A tyrosine stands on a helix at one side of this binding site, next to a stretch of strands that mix greasy and charged side chains. The target is the SSB domain of single-stranded DNA-binding protein 1 from Chlorobaculum tepidum, and the binder is an antibody Fv.

Target sequence: LNKVMLIGHLGNDPERRETASGQSVVNFTLATSEGFKDSSGNLQERTEWHRIVAWGKLADICSQYLKKGRQVYIEGRLQTRSWDDNKTGDKKYATEIVCTDMQMLG

Starting design: VH: QVQLVQSGAEVKKPGASVKVSCKAFGYSFSFRAIHWVRQAPGQGLEWVGWIFPLIGKTNYAQKFQGRVTMTRDTSISTAYMELSRLRSDDTAVYYCARLYGISLSFGIWGQGTMVTVSS VL: DIQMTQSPSSVSASVGDRVTIACRASESNVYLLNWYQQRPGKAPQLLIYATDDLASGVPSRFSGSGSGTDFTLTINSLQPEDFATYYCQQSSGNPWTFGGGTKLEIK

Structure prediction before any mutation:
Amino acid sequence: LNKVMLIGHLGNDPERRETASGQSVVNFTLATSEGFKDSSGNLQERTEWHRIVAWGKLADICSQYLKKGRQVYIEGRLQTRSWDDNKTGDKKYATEIVCTDMQMLG
Amino acid sequence: QVQLVQSGAEVKKPGASVKVSCKAFGYSFSFRAIHWVRQAPGQGLEWVGWIFPLIGKTNYAQKFQGRVTMTRDTSISTAYMELSRLRSDDTAVYYCARLYGISLSFGIWGQGTMVTVSS
Amino acid sequence: DIQMTQSPSSVSASVGDRVTIACRASESNVYLLNWYQQRPGKAPQLLIYATDDLASGVPSRFSGSGSGTDFTLTINSLQPEDFATYYCQQSSGNPWTFGGGTKLEIK
Repeated sequence: LNKVMLIGHLGNDPERRETASGQSVVNFTLATSEGFKDSSGNLQERTEWHRIVAWGKLADICSQYLKKGRQVYIEGRLQTRSWDDNKTGDKKYATEIVCTDMQMLG
Repeated sequence: QVQLVQSGAEVKKPGASVKVSCKAFGYSFSFRAIHWVRQAPGQGLEWVGWIFPLIGKTNYAQKFQGRVTMTRDTSISTAYMELSRLRSDDTAVYYCARLYGISLSFGIWGQGTMVTVSS
Repeated sequence: DIQMTQSPSSVSASVGDRVTIACRASESNVYLLNWYQQRPGKAPQLLIYATDDLASGVPSRFSGSGSGTDFTLTINSLQPEDFATYYCQQSSGNPWTFGGGTKLEIK
């Protein structure tokens, strides 16, 4: 089982692009926040940033309707991709959430 | 397998309130919005609003703002729509519905609840 | 609000006929147009989503098309079970809105 469920706010406007094969893709970031008390008893807030990718018709929907700051429910799966750095040749990694469902809350 | 089952028909007098229930089966109730749509006899469909059960967030069509309240009880997978200060033109079948996948379309509907407002 | 104007309001046709139902949006950027069939006494059922994609289990005699403000549902070779009321619906703007309906009657 590989499933992620998030409620958060967009960190940027989704930017739609097409792959060489003509498939729509969009990337955006999603912020989730939670409160906790530190060792001194003070209320703190931790924000976690998530990389969201959507494909096809869902990408078109996200690019048309989502804006920075909008609250959404996101459902998807984790996927790690890798590539060689163009300058150094080092292997680089990014973990993304491949979005399978989106519901606008804001 | 996915199913929405609504409460039975209601007869109310003008000025009263009605509360319609919508019980969900076969999916994780908390993570999908429930929409409400009504249909007056012999007439078309009218969107009322939605509730997202996990957090209780609501969105109402402006026409119903101030008269409609949507709630839920996640422990029994049930959404509710309450409409107050009823008048005769609120007579309608009230449907709950859920979106179907990513399509932003109503693929799953309850059977409807007839609400009749008469003196 | 985005208004959806549906025409005709009713049509009388025979089994085997081809019928075309129009839906016009008051705004030009309606991307997600849906079509529903409603038989008497029943809840609506999704036929077409996103303008031209058939819902699961819907026969291929149904088709949708359109863009901008003008959208069409076409039923080729009507069958007895197709006599119902049809509604278009947009989900591009809030509030979500429906057309006034088209009643398809058997001649």

Every structure and effect here is a computed prediction, not a measurement. Numbering is sequential along each chain, and the starting design is the first lead.

## Heavy-chain position 32

Heavy-chain Arg32 forms salt bridges with target Glu75 and Asp101. Is the Arg32→Lys candidate expected to keep, gain or lose binding?

It is likely to keep it, and the current lead stays. Lysine bridges only to Asp101, but new contacts from light-chain Tyr31 may compensate.

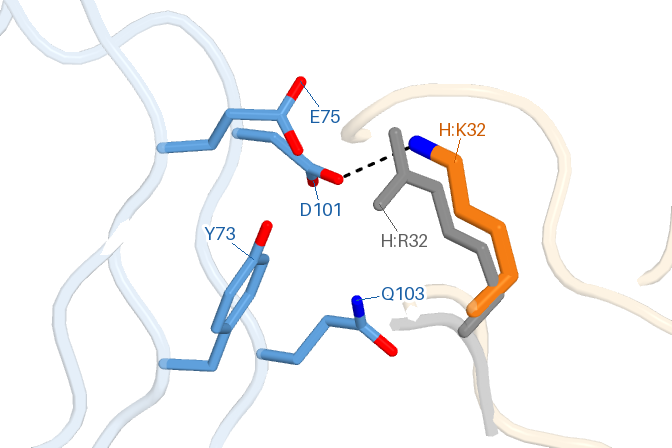
Heavy-chain Arg32→Lys, with the old side chain gray, the new one orange, and target Tyr73, Glu75, Asp101 and Gln103 blue. The close-ups each come from a single predicted structure, whose polar contacts are dashed; a bond that most other predictions lack is treated as absent in the text.

## Light-chain positions 29 and 30

Neither light-chain Asn29 nor Val30 touches the target steadily. In which direction does Asn29→Leu + Val30→Ala push predicted binding?

Probably downward, so neither is kept. Both new residues only graze target Gln64. Despite gains elsewhere, the light chain loses packing against target Gln64 and Tyr65, a possible cause.

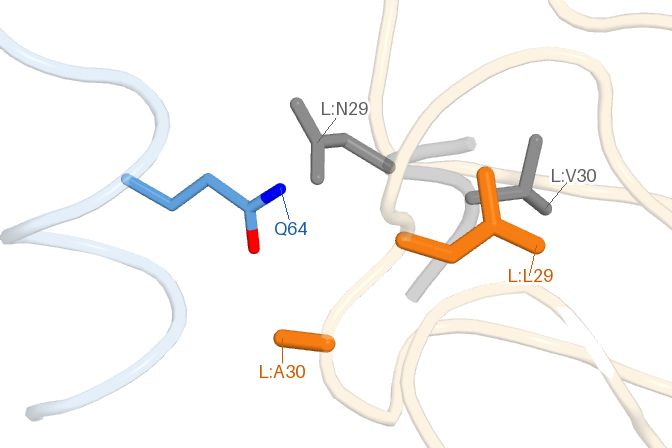
Light-chain Asn29→Leu + Val30→Ala beside target Gln64.

## Light-chain positions 30 and 93

Light-chain Gly93, like Val30, has no lasting contact. After Val30→Ala + Gly93→Leu, does the antibody bind more or less avidly?

Apparently neither: modelled binding is unchanged, and the current lead stands. Ala30 rests on target Gln64 and hydrogen-bonds through its backbone to target Tyr65, while Leu93 finds no partner. Packing lost elsewhere may cancel the gains.

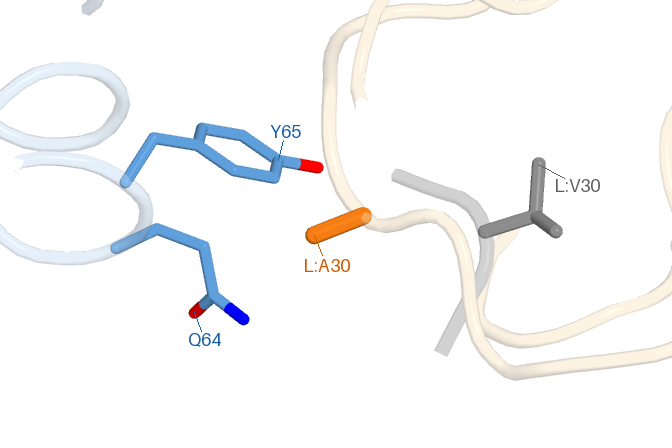
Light-chain Val30→Ala beside target Gln64 and Tyr65.

## Light-chain position 53

Light-chain Asp53 forms a salt bridge with target Lys57. Is binding predicted to be better with Asp53→Glu?

No, about the same, so aspartate stays. The longer glutamate hardly touches Lys57, suggesting that this bridge contributes little.

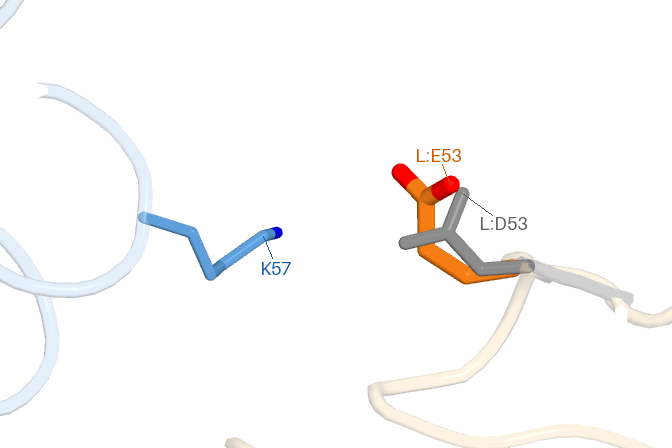
Light-chain Asp53→Glu beside target Lys57.

## Light-chain positions 30 and 92

Light-chain Ser92 lies against target Tyr65 and hydrogen-bonds to it, while Val30 has no steady partner. Should light-chain Val30→Ala + Ser92→Ala keep, gain or lose binding?

A large gain is predicted, and this candidate becomes the current lead. Both alanines pack against Tyr65, and Ala30 adds a backbone hydrogen bond to it and touches target Gln64. The backbone of heavy-chain Gly101 now bonds to target Asp101 and Met102. Small side chains may let the antibody seat better, though neither replacement is tested alone.

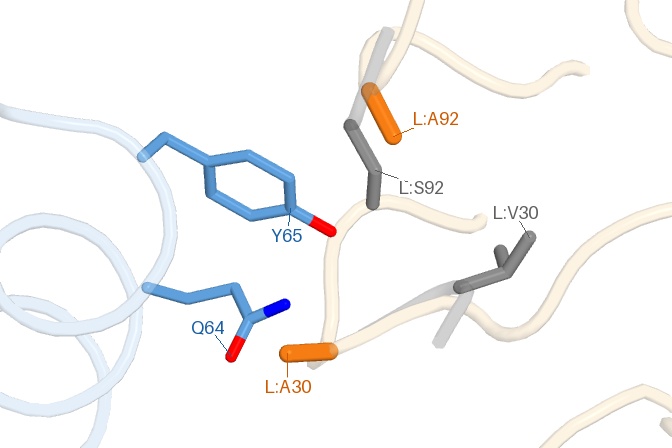
Light-chain Val30→Ala + Ser92→Ala beside target Gln64 and Tyr65, with the old binder laid onto the new pose.

## Light-chain position 31

In the current lead, light-chain Tyr31 lies against target Lys57, Asp60 and Ile61, hydrogen-bonding to Asp60. Which way does Tyr31→His push computed binding?

Upward, and histidine is carried forward. It makes the same contacts, so these do not explain the gain.

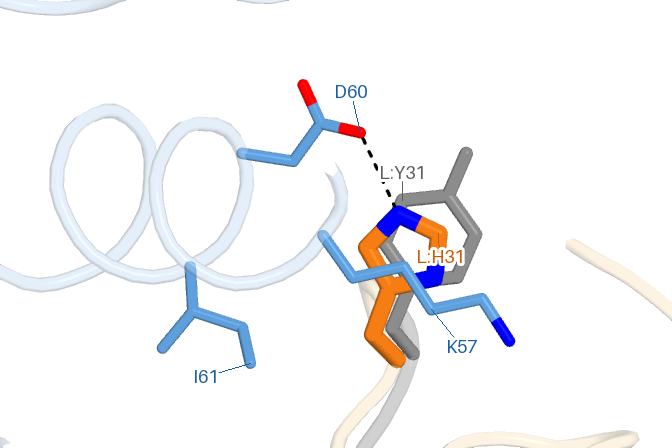
Light-chain Tyr31→His beside target Lys57, Asp60 and Ile61.

## Heavy-chain positions 99 and 104

Heavy-chain Leu99 rests on target Gln103, and heavy-chain Leu104 skims target Met102, Gln103 and Met104. After Leu99→Ser + Leu104→Asn, is binding more or less avid?

Slightly more, by prediction, and both join the current lead. Ser99 scarcely reaches Gln103, but Asn104 hydrogen-bonds to the Met102 backbone. A polar side chain may suit this strand, although the two effects cannot be separated. Losses, including the bridge from heavy-chain Arg32 to target Asp101, may limit the gain.

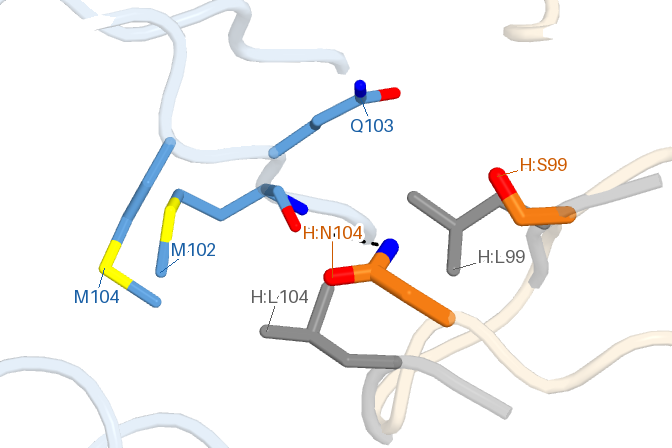
Heavy-chain Leu99→Ser + Leu104→Asn beside target Met102, Gln103 and Met104.

## Heavy-chain 52 and light-chain 30

Heavy-chain Phe52 contacts target Ile7, Tyr73, Gln103 and Leu105, while light-chain Ala30 sits against target Gln64 and Tyr65. Does Phe52→Ile + Ala30→Glu improve predicted binding?

No, it is far worse, and both are dropped. Isoleucine reaches only Leu105, and glutamate keeps the backbone bond to Tyr65 but loses the packing. Poorer fit at either patch, or both, could be responsible.

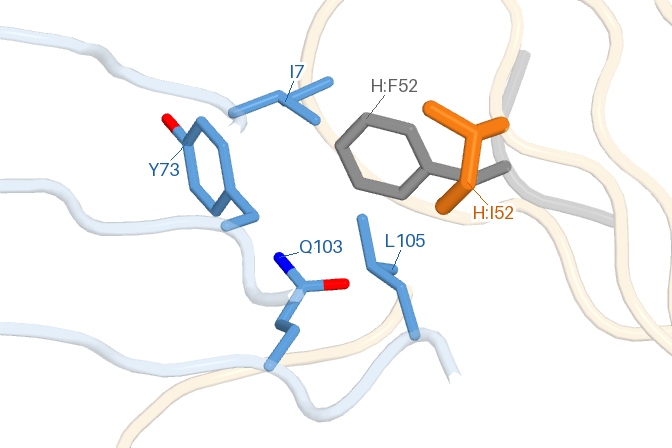
Heavy-chain Phe52→Ile beside target Ile7, Tyr73, Gln103 and Leu105.

## Heavy-chain 104 and light-chain 29

Heavy-chain Asn104 bonds to the backbone of target Met102, and light-chain Asn29 brushes target Gln64 and Tyr65. Is Asn104→His + Asn29→Leu expected to keep, gain or lose binding?

It likely keeps it, leaving the current lead in place. Histidine preserves the bond and leans on target Gln103, while leucine remains peripheral, which may explain the tolerance.

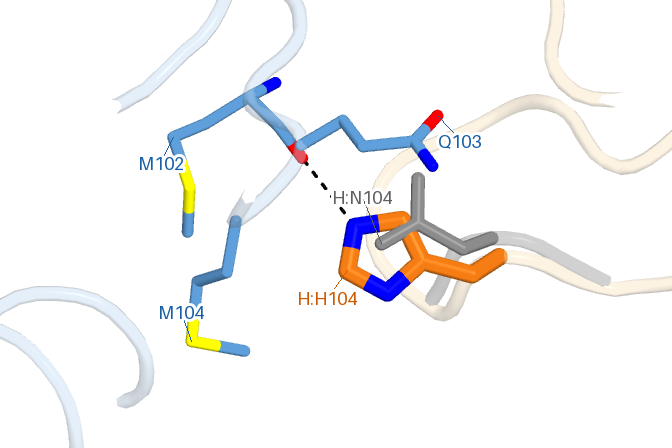
Heavy-chain Asn104→His beside target Met102, Gln103 and Met104.

## Heavy-chain 32 and light-chain 29

Heavy-chain Arg32 now pairs with target Glu75, close to the like charge of target Lys3. Light-chain Asn29 grazes the helix. Where does Arg32→Lys + Asn29→Phe push modelled binding?

Downward, so the pair is set aside. Lysine bridges to target Glu75 and Asp101, and phenylalanine still only grazes. Heavy-chain Gly101 and Asn104 lose their hydrogen bonds, and heavy-chain Lys57 its packing, which together may outweigh the extra bridge.

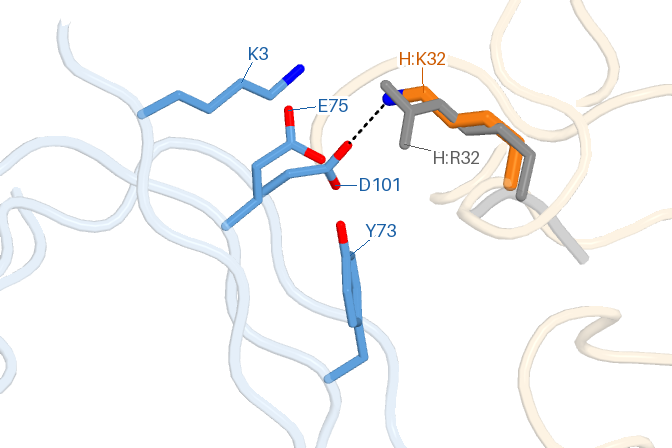
Heavy-chain Arg32→Lys beside target Lys3, Tyr73, Glu75 and Asp101.

## Heavy-chain 52 and light-chain 92

Heavy-chain Phe52 covers the patch around target Tyr73, and light-chain Ala92 touches target Tyr65. After Phe52→Met + Ala92→Phe, does the antibody bind more or less avidly?

Less avidly, the prediction suggests, and neither is kept. Phe92 still meets Tyr65, but methionine holds only target Tyr73 and Leu105, giving up Ile7 and Gln103. The missing ring at 52 or the added bulk at 92 may be the cost.

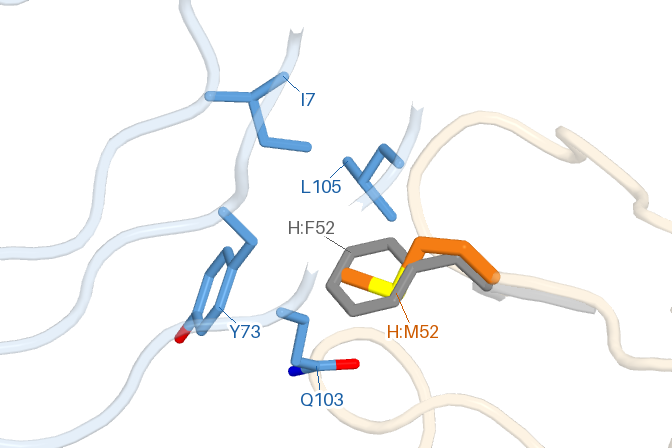
Heavy-chain Phe52→Met beside target Ile7, Tyr73, Gln103 and Leu105.

## Heavy-chain 31 and light-chain 28

Heavy-chain Phe31 lies on target Met5 and Tyr73, and the backbone of light-chain Ser28 bonds to target Gln64. Is computed binding better with Phe31→Val + Ser28→Thr?

No, about the same, so the current lead stays. Both retain those contacts, suggesting that a smaller hydrophobic group suffices at 31 and that position 28 works through its backbone.

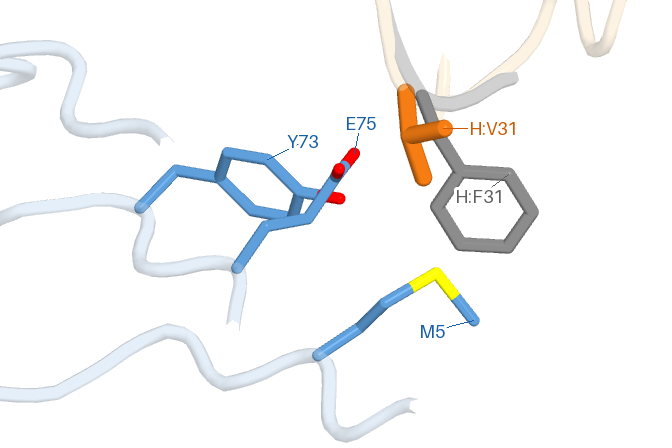
Heavy-chain Phe31→Val beside target Met5, Tyr73 and Glu75.

## Heavy-chain positions 55 and 57

Heavy-chain Ile55 touches target Ile7. Heavy-chain Lys57 lies along target Leu105, hydrogen-bonding to its backbone and to target Gln71. Should Ile55→Met + Lys57→Ser keep, gain or lose binding?

A loss is expected, and the candidate is dropped. Methionine still meets Ile7, but serine makes no steady contact. Losing the lysine's reach is a plausible cause, though other heavy-chain contacts also lapse.

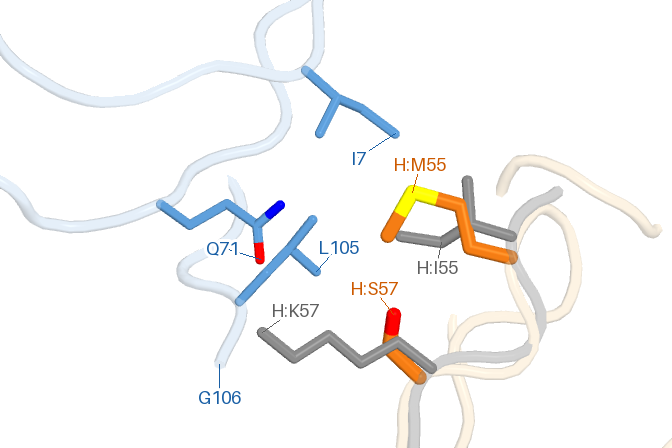
Heavy-chain Ile55→Met + Lys57→Ser beside target Ile7, Gln71, Leu105 and Gly106.

## Light-chain position 30

Light-chain Ala30 nestles against target Gln64 and Tyr65, with a backbone bond to the latter. In which direction does Ala30→Ser push predicted binding?

Nowhere; it holds steady, and alanine remains. Serine makes the same contacts, presumably because it is also small.

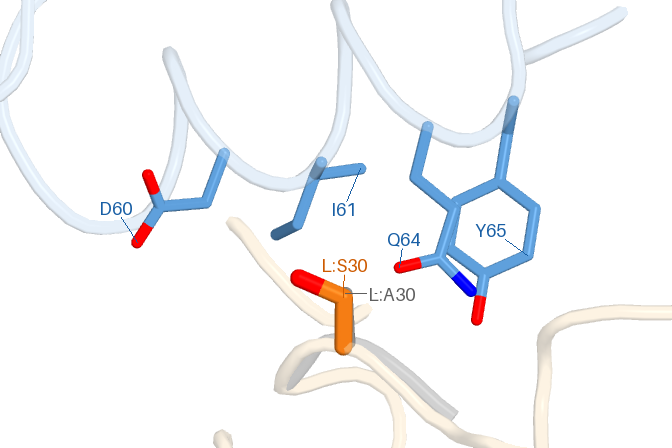
Light-chain Ala30→Ser beside target Asp60, Ile61, Gln64 and Tyr65.

## Light-chain position 29

Light-chain Asn29 only skims target Gln64 and Tyr65. After Asn29→Lys, is binding more or less avid?

Neither, in the prediction, and the current lead stands. Lysine makes equally faint contact, so its charge probably finds little use.

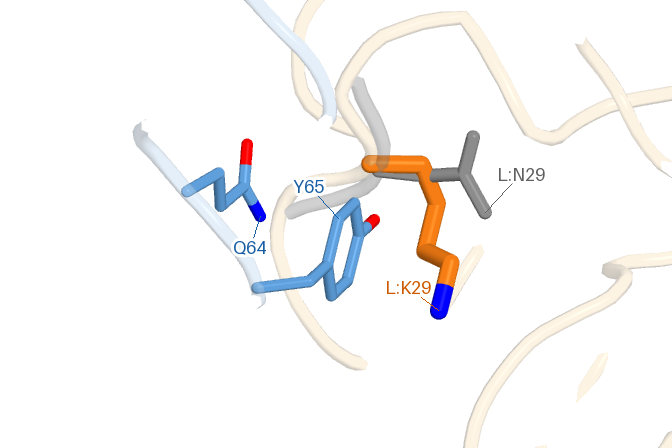
Light-chain Asn29→Lys beside target Gln64 and Tyr65.

## What this target wants

The best design carries light-chain Val30→Ala + Tyr31→His + Ser92→Ala and heavy-chain Leu99→Ser + Leu104→Asn. It is predicted to bind far better than the start, and its interface is modelled with confidence.

Final design: VH: QVQLVQSGAEVKKPGASVKVSCKAFGYSFSFRAIHWVRQAPGQGLEWVGWIFPLIGKTNYAQKFQGRVTMTRDTSISTAYMELSRLRSDDTAVYYCARSYGISNSFGIWGQGTMVTVSS VL: DIQMTQSPSSVSASVGDRVTIACRASESNAHLLNWYQQRPGKAPQLLIYATDDLASGVPSRFSGSGSGTDFTLTINSLQPEDFATYYCQQSAGNPWTFGGGTKLEIK

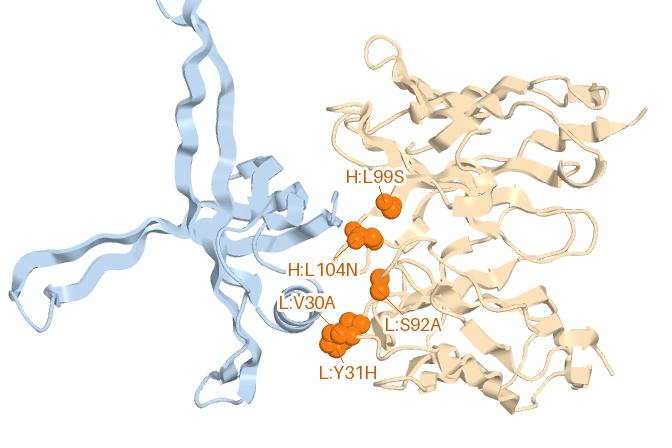
The final complex, with the target pale blue, the binder pale orange and the replaced side chains as orange spheres.

At the target's helix, the predictions favor small residues around Gln64 and Tyr65: alanine or serine at light-chain 30, together with alanine at 92. They prefer histidine to tyrosine at light-chain 31, against target Lys57, Asp60 and Ile61.

On the strands, they favor the aromatic ring of heavy-chain Phe52 across target Ile7, Tyr73, Gln103 and Leu105, and the long heavy-chain Lys57 reaching target Gln71 and Leu105. Asparagine or histidine at heavy-chain 104, alongside serine at 99, offers a hydrogen bond to the target's Met102 backbone and a slight advantage. Heavy-chain 31 and light-chain 28 and 53 tolerate the related side chains tried.

The predictions discourage giving up the ring at heavy-chain 52, shortening heavy-chain 57, or placing glutamate at light-chain 30 or phenylalanine at light-chain 29 or 92, although each warning rests on paired replacements. Overall, they appear to reward close packing and backbone hydrogen bonds more than extra salt bridges.